# Side-chain swaps in a minibinder for ADP-ribosylation factor

The target is ADP-ribosylation factor: MGNIFGNLLKSLIGKKEMRILMVGLDAAGKTTILYKLKLGEIVTTIPTIGFNVETVEYKNISFTVWDVGGQDKIRPLWRHYFQNTQGLIFVVDSNDRERGNEAREELMRMLAEDELRDAVLLVFANKQDLPNAMNAAEITDKLGLHSLRHRNWYIQATCATSGDGLYEGLDWLANQLKNKK

The starting binder is: DELERRVDEIFEDKDNRFDVLVKKAQAKGVVMDENTRDFFRAKYIVKNHAEIMEMVQALEEENQ

Predicted structure:
Amino acid sequence: MGNIFGNLLKSLIGKKEMRILMVGLDAAGKTTILYKLKLGEIVTTIPTIGFNVETVEYKNISFTVWDVGGQDKIRPLWRHYFQNTQGLIFVVDSNDRERGNEAREELMRMLAEDELRDAVLLVFANKQDLPNAMNAAEITDKLGLHSLRHRNWYIQATCATSGDGLYEGLDWLANQLKNKK
Amino acid sequence: DELERRVDEIFEDKDNRFDVLVKKAQAKGVVMDENTRDFFRAKYIVKNHAEIMEMVQALEEENQ
Repeated sequence: MGNIFGNLLKSLIGKKEMRILMVGLDAAGKTTILYKLKLGEIVTTIPTIGFNVETVEYKNISFTVWDVGGQDKIRPLWRHYFQNTQGLIFVVDSNDRERGNEAREELMRMLAEDELRDAVLLVFANKQDLPNAMNAAEITDKLGLHSLRHRNWYIQATCATSGDGLYEGLDWLANQLKNKK
Repeated sequence: DELERRVDEIFEDKDNRFDVLVKKAQAKGVVMDENTRDFFRAKYIVKNHAEIMEMVQALEEENQ
């Protein structure tokens, strides 16, 4: 018996330290995804003001998670957390059509950061179990992913509560990261 | 702009404290190349996130 996500990440174990950021608007499902990975204890910081970070360490691999959007005054802090990032996971609530443009704007602001220039991008189009959710093609158009130049990206439809799609997305990500120098 | 500068001062303080830890590790024979140091710095910053946010809040209250 073993954790299938831990087994998937085995190809990255023993290499240089590996940092993965997972971001997205609040309520997109990031925390559920992190718990579903079952990679270790999730450490959550709950400061008195509004920049909460969740992290899990798995061998030489670190996942760090926070909400984007609505936190403009503390954005100067974020660049200090972008350092040495090899992978960026952007989680989208596929059923939230009203915030699609906000999600696009936040994603594009992240991708413009110099510290994230070389990070590969995995998009989780989450909440696909909901009957009116946008499919991966609609999310691709909504986020403008086809316009990205010089960015290695992939989109994966997911349901974090069931775990559907998580293996496939992380498999793609792990393959990209093992090929990085 | 003034807030951004003061935030950078907080991280400079954390970097100095982190550098003490690096010196101790190097004295024990650990090799700390630039990429390894940067990785451990990132982990150190995340570990100290709650303290950092308390310092930022104190700066914001001082500017009231």

All structures and outcomes here are a model's predictions, plausible but untested by experiment.

## Q57E

Q57, on the binder's second helix, hydrogen-bonds to target T48 and rests against I49. What happens when its amide becomes an acid?

Predicted binding is improved, and this variant becomes the current lead. Binder E57 keeps the I49 contact but loses the hydrogen bond, while binder T36 now meets target E17. These contacts do not clearly explain the gain.

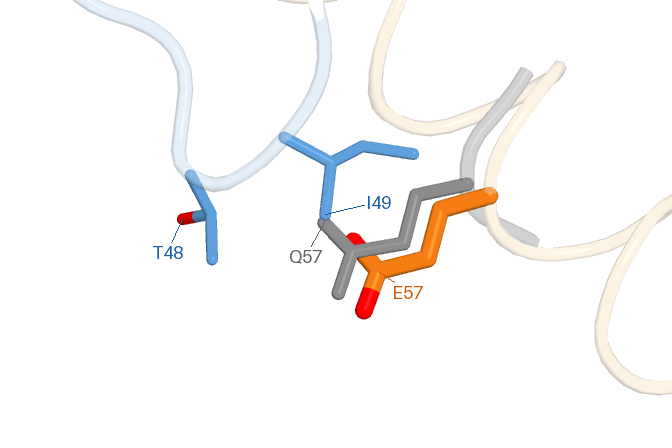
Q57E beside target T48 and I49, with the old side chain gray, the new one orange and target residues blue. Only one of the repeated predictions is pictured each time, with dashes for its possible hydrogen bonds; only those that persist from model to model count as bonds in the text.

## E57K

Binder E57 now lies against target I49. What does reversing its charge do?

The swap is predicted to weaken binding greatly, so glutamate stays. The binder can no longer be placed reliably, which suggests that this spot tolerates a positive charge poorly.

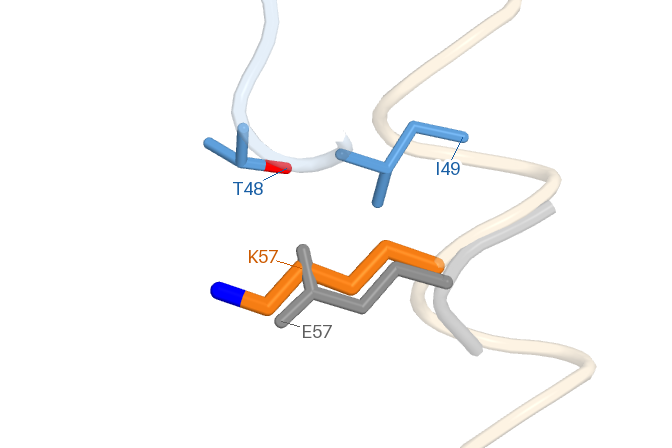
E57K beside target T48 and I49.

## D8W

On the first helix, binder D8 forms a salt bridge with target R79 and a hydrogen bond with H80. How does tryptophan fare here?

Predicted affinity decreases sharply, and D8 is retained. No dependable complex emerges. A bulky, neutral ring cannot pair with arginine as an acid does, and it may also crowd the site.

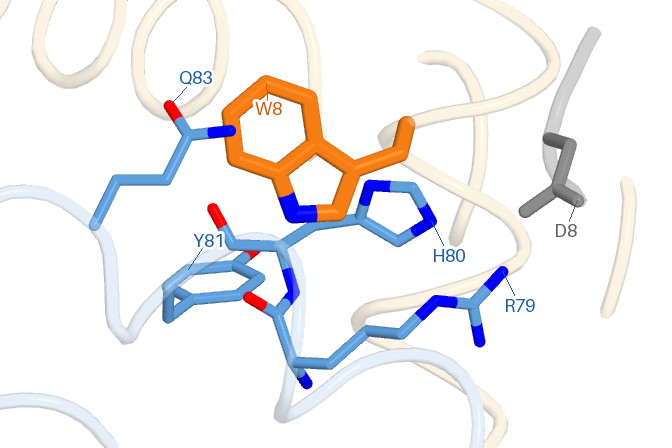
D8W overlaid on the earlier pose, with target R79, H80, Y81 and Q83.

## H49V

Binder H49, midway along the second helix, nestles among target T45, P47, F51, V53 and Y81, hydrogen-bonding to Y81 and the F51 backbone. What does valine do in this pocket?

It is far inferior by the score and is dropped. The binding arrangement becomes uncertain, probably because valine fills less space and can make neither hydrogen bond.

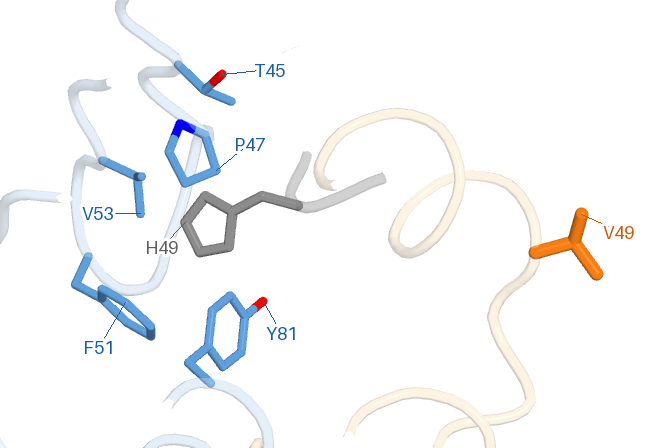
H49V overlaid on the earlier pose, with target T45, P47, F51, V53 and Y81.

## F39R

Early in the second helix, binder F39 leans on target E17, M18 and S62. How does arginine compare?

Predicted binding is reduced, so F39 remains. R39 touches only E17, and the binder's T36, D38 and H49 lose contacts with target E17, N84 and P47, respectively. An opposite charge near E17 apparently cannot make up for losing a flat ring.

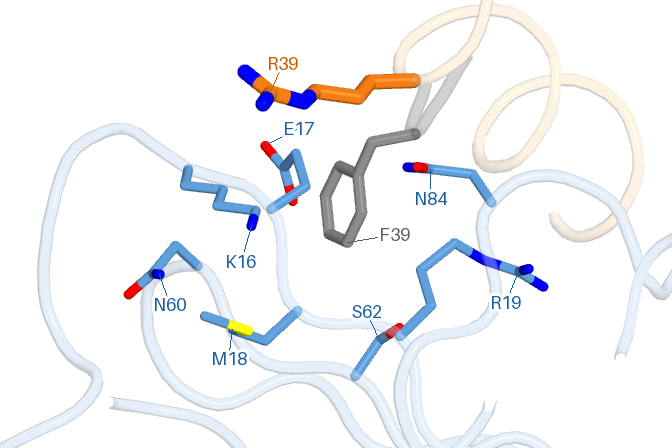
F39R near target E17, M18 and S62.

## E60L

Near the second helix's end, binder E60 just grazes target K73. What follows from a swap to leucine?

Predicted affinity increases, and E60L joins Q57E in the current lead. L60 only brushes target I49, so contacts explain little. Leucine may favor the helix or suit this nonpolar neighbor better.

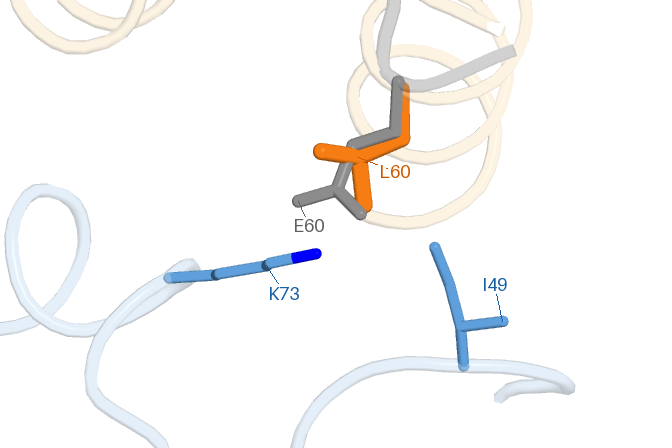
E60L with target I49 and K73.

## F11D

Binder F11, on the first helix, sits against target H80 and Y81. What if it becomes aspartate?

Predicted binding is greatly reduced, and the swap is discarded. The model finds no reliable placement, plausibly because a small, charged group is costly to bury against these rings.

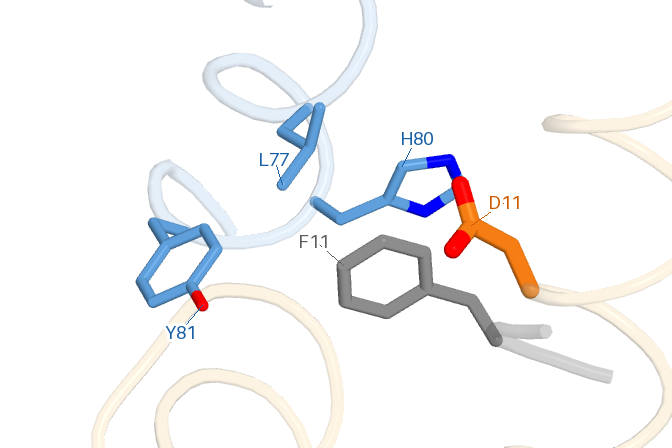
F11D overlaid on the earlier pose, with target L77, H80 and Y81.

## R41K

From the second helix, binder R41 hydrogen-bonds to target Q83 and the H80 backbone. Does it matter if lysine carries the charge instead?

Predicted binding is essentially unchanged, and the current lead keeps R41. K41 loses both bonds and only skims Q83, so those bonds seem to contribute little.

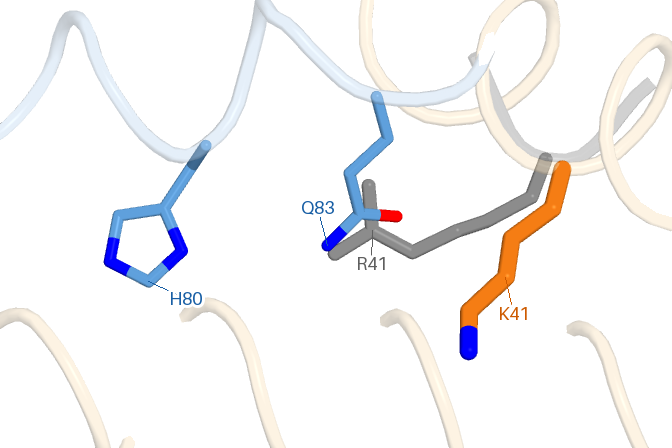
R41K with target H80 and Q83.

## A42D

Binder A42, on the second helix, is tucked against target R19. What comes of placing an acid beside that arginine?

The variant is far inferior by the score, so alanine stays. Its docking is uncertain. The space may be too tight for aspartate, whatever the attraction between the charges.

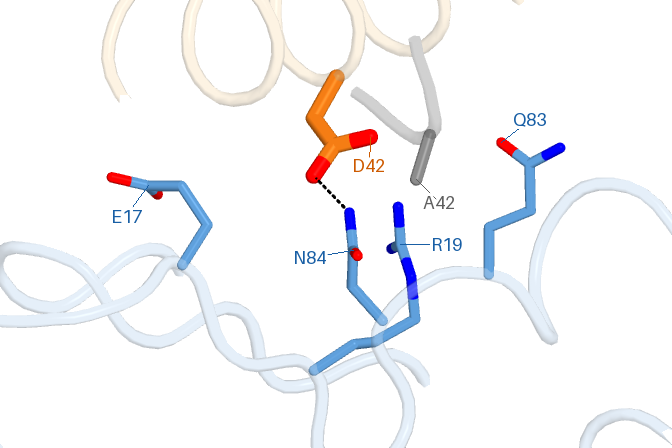
A42D near target E17, R19, Q83 and N84.

## F39R alongside L60

Binder F39 still contacts target E17, M18 and S62. How does arginine behave now that the current lead carries L60?

It is again predicted to weaken binding and is set aside. R39 reaches only E17. Binder K43 gains a salt bridge to target E17, but binder N35 and T36 lose their hydrogen bonds to it. The ring may help seat this end of the helix.

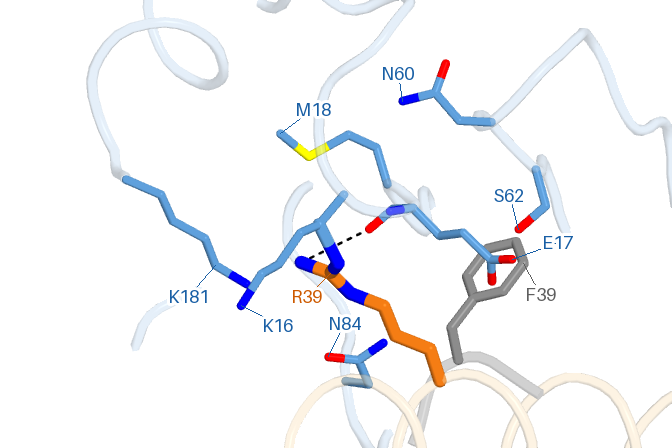
F39R near target K16, E17, M18 and S62.

## F39H

What if histidine takes over binder F39's place against target E17, M18 and S62?

Predicted affinity is about the same, and F39 is kept. Like arginine, H39 touches only E17, and binder T36 loses its hold on that residue. Losing M18 and S62 therefore cannot alone explain arginine's result, and an aromatic shape may matter more.

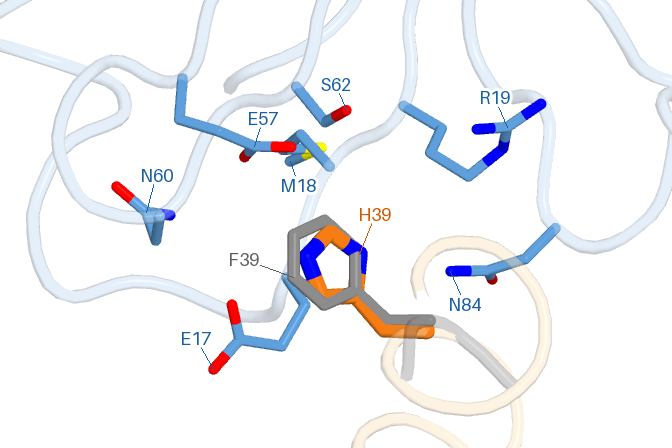
F39H near target E17, M18, R19 and S62.

## F39N

Asparagine is polar like histidine but has no ring. How does it do in place of binder F39, next to target E17, M18 and S62?

Predicted affinity decreases, leaving the current lead as it is. N39 touches E17 and hydrogen-bonds to target N84, while binder N35 and T36 lose their bonds to E17. Taken together, the swaps here suggest a preference for an aromatic ring.

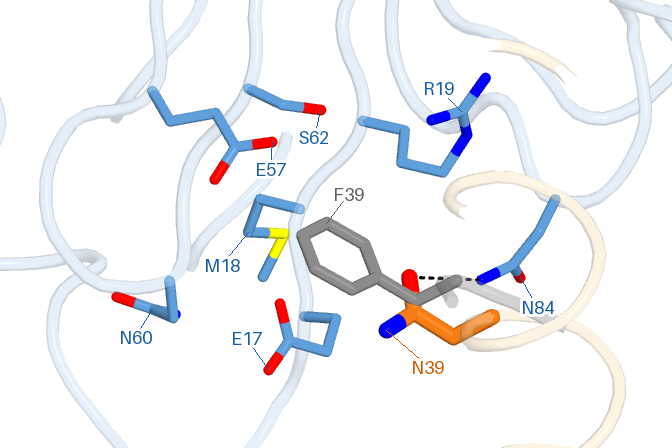
F39N near target E17, M18, S62 and N84.

## N35E

At the start of the second helix, binder N35 touches target K16 and hydrogen-bonds to the E17 backbone. What does glutamate change?

It is inferior by the score and is not adopted. E35 makes only glancing contact with target K16 and N84, and binder T36 also loses its bond to E17. The longer acid may fit the backbone poorly or be repelled by E17.

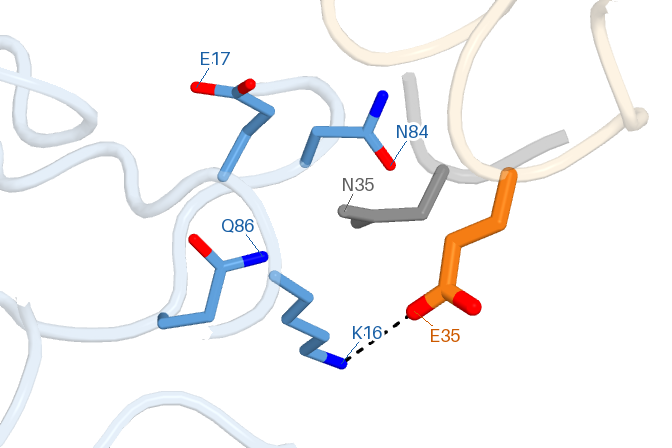
N35E near target K16, E17, N84 and Q86.

## E57V

Binder E57 rests on target I49. What happens with a small, nonpolar valine there?

Predicted binding holds roughly steady, and glutamate is carried forward. V57 keeps the I49 contact, and binder M53 picks up target I74. A negative charge thus seems unnecessary here, although lysine fares badly.

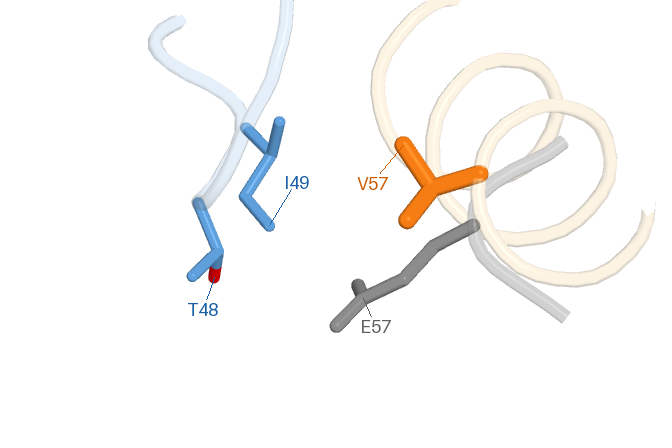
E57V beside target T48 and I49.

## M53L

Binder M53 reaches from the second helix into a hydrophobic patch formed by target P47, F51 and L77. How does leucine, also hydrophobic, compare?

Predicted affinity decreases steeply, so methionine stays. L53 keeps P47 and F51 and adds target I49, but loses L77. Methionine's longer, unbranched chain may span the patch better, though this modest shift hardly accounts for so large a drop.

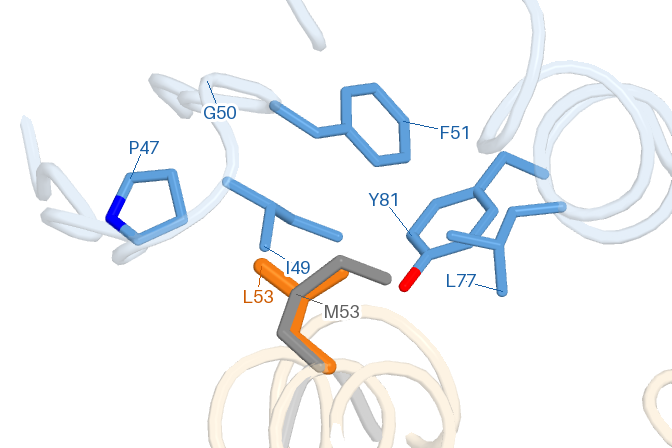
M53L among target P47, I49, F51 and L77.

## F11I

Binder F11 lies against target H80 and Y81. What is the effect of trading its ring for isoleucine?

The two are about level by the score, and F11 remains. I11 contacts target L77 and H80, while several contacts elsewhere come and go. A sizable hydrophobic group appears sufficient, even without a ring.

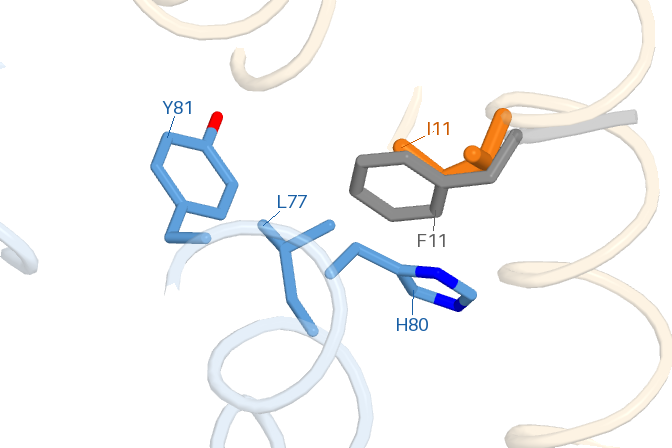
F11I with target L77, H80 and Y81.

## L3Y

Near the start of the first helix, binder L3 scarcely reaches target K73. What does tyrosine do at this edge?

It is predicted to strengthen binding and enters the current lead. Y3 lies against target K73 and P76 and hydrogen-bonds to the K73 backbone. These gains probably outweigh a lost salt bridge between binder E4 and target R79.

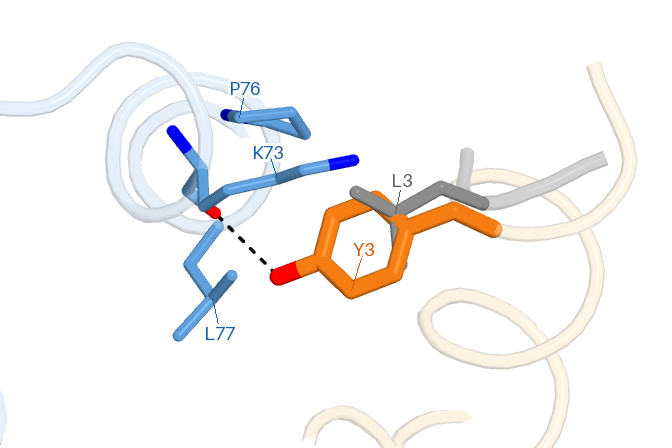
L3Y with target K73, P76 and L77.

## F11S

What if binder F11, still against target H80 and Y81, becomes a small, uncharged serine?

Predicted binding is sharply reduced, and the swap is rejected. No trustworthy pose results. Since serine and aspartate both fare badly while isoleucine is tolerated, hydrophobic bulk is the likely requirement.

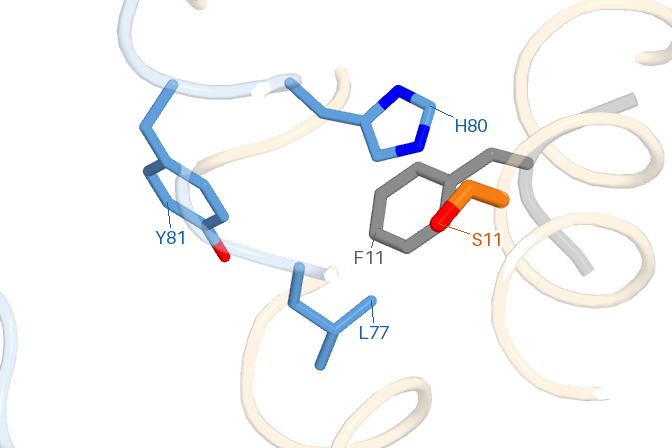
F11S with target L77, H80 and Y81.

## L3Y + Q57E + E60L

The best design overall carries L3Y + Q57E + E60L. It is far superior to the start by the score, and its interface is predicted with confidence.

Its sequence is: DEYERRVDEIFEDKDNRFDVLVKKAQAKGVVMDENTRDFFRAKYIVKNHAEIMEMVEALLEENQ

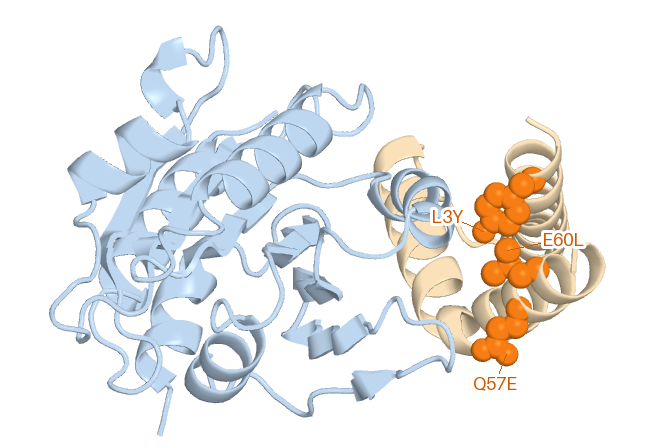
The final complex, with the target pale blue, the binder pale orange and the side chains from L3Y + Q57E + E60L as orange spheres.

The predictions favor a binder that covers the target's hydrophobic surface around F51, L77 and Y81. On the binder, that means a sizable hydrophobic residue at position 11, a hydrogen-bonding histidine at 49 and methionine at 53. Around this core, they favor aspartate at 8 facing target R79 and H80, asparagine at 35, an aromatic ring at 39 and a small alanine at 42.

At the binder's edges, they prefer tyrosine at 3, leucine at 60 and glutamate or valine at 57, while 41 accepts arginine or lysine. They argue against small polar residues at 11, tryptophan at 8, valine at 49, leucine at 53 and lysine at 57. They also warn against adding a charge merely because an opposite one lies nearby, since acids at 35 and 42 and arginine at 39 all reduce predicted binding.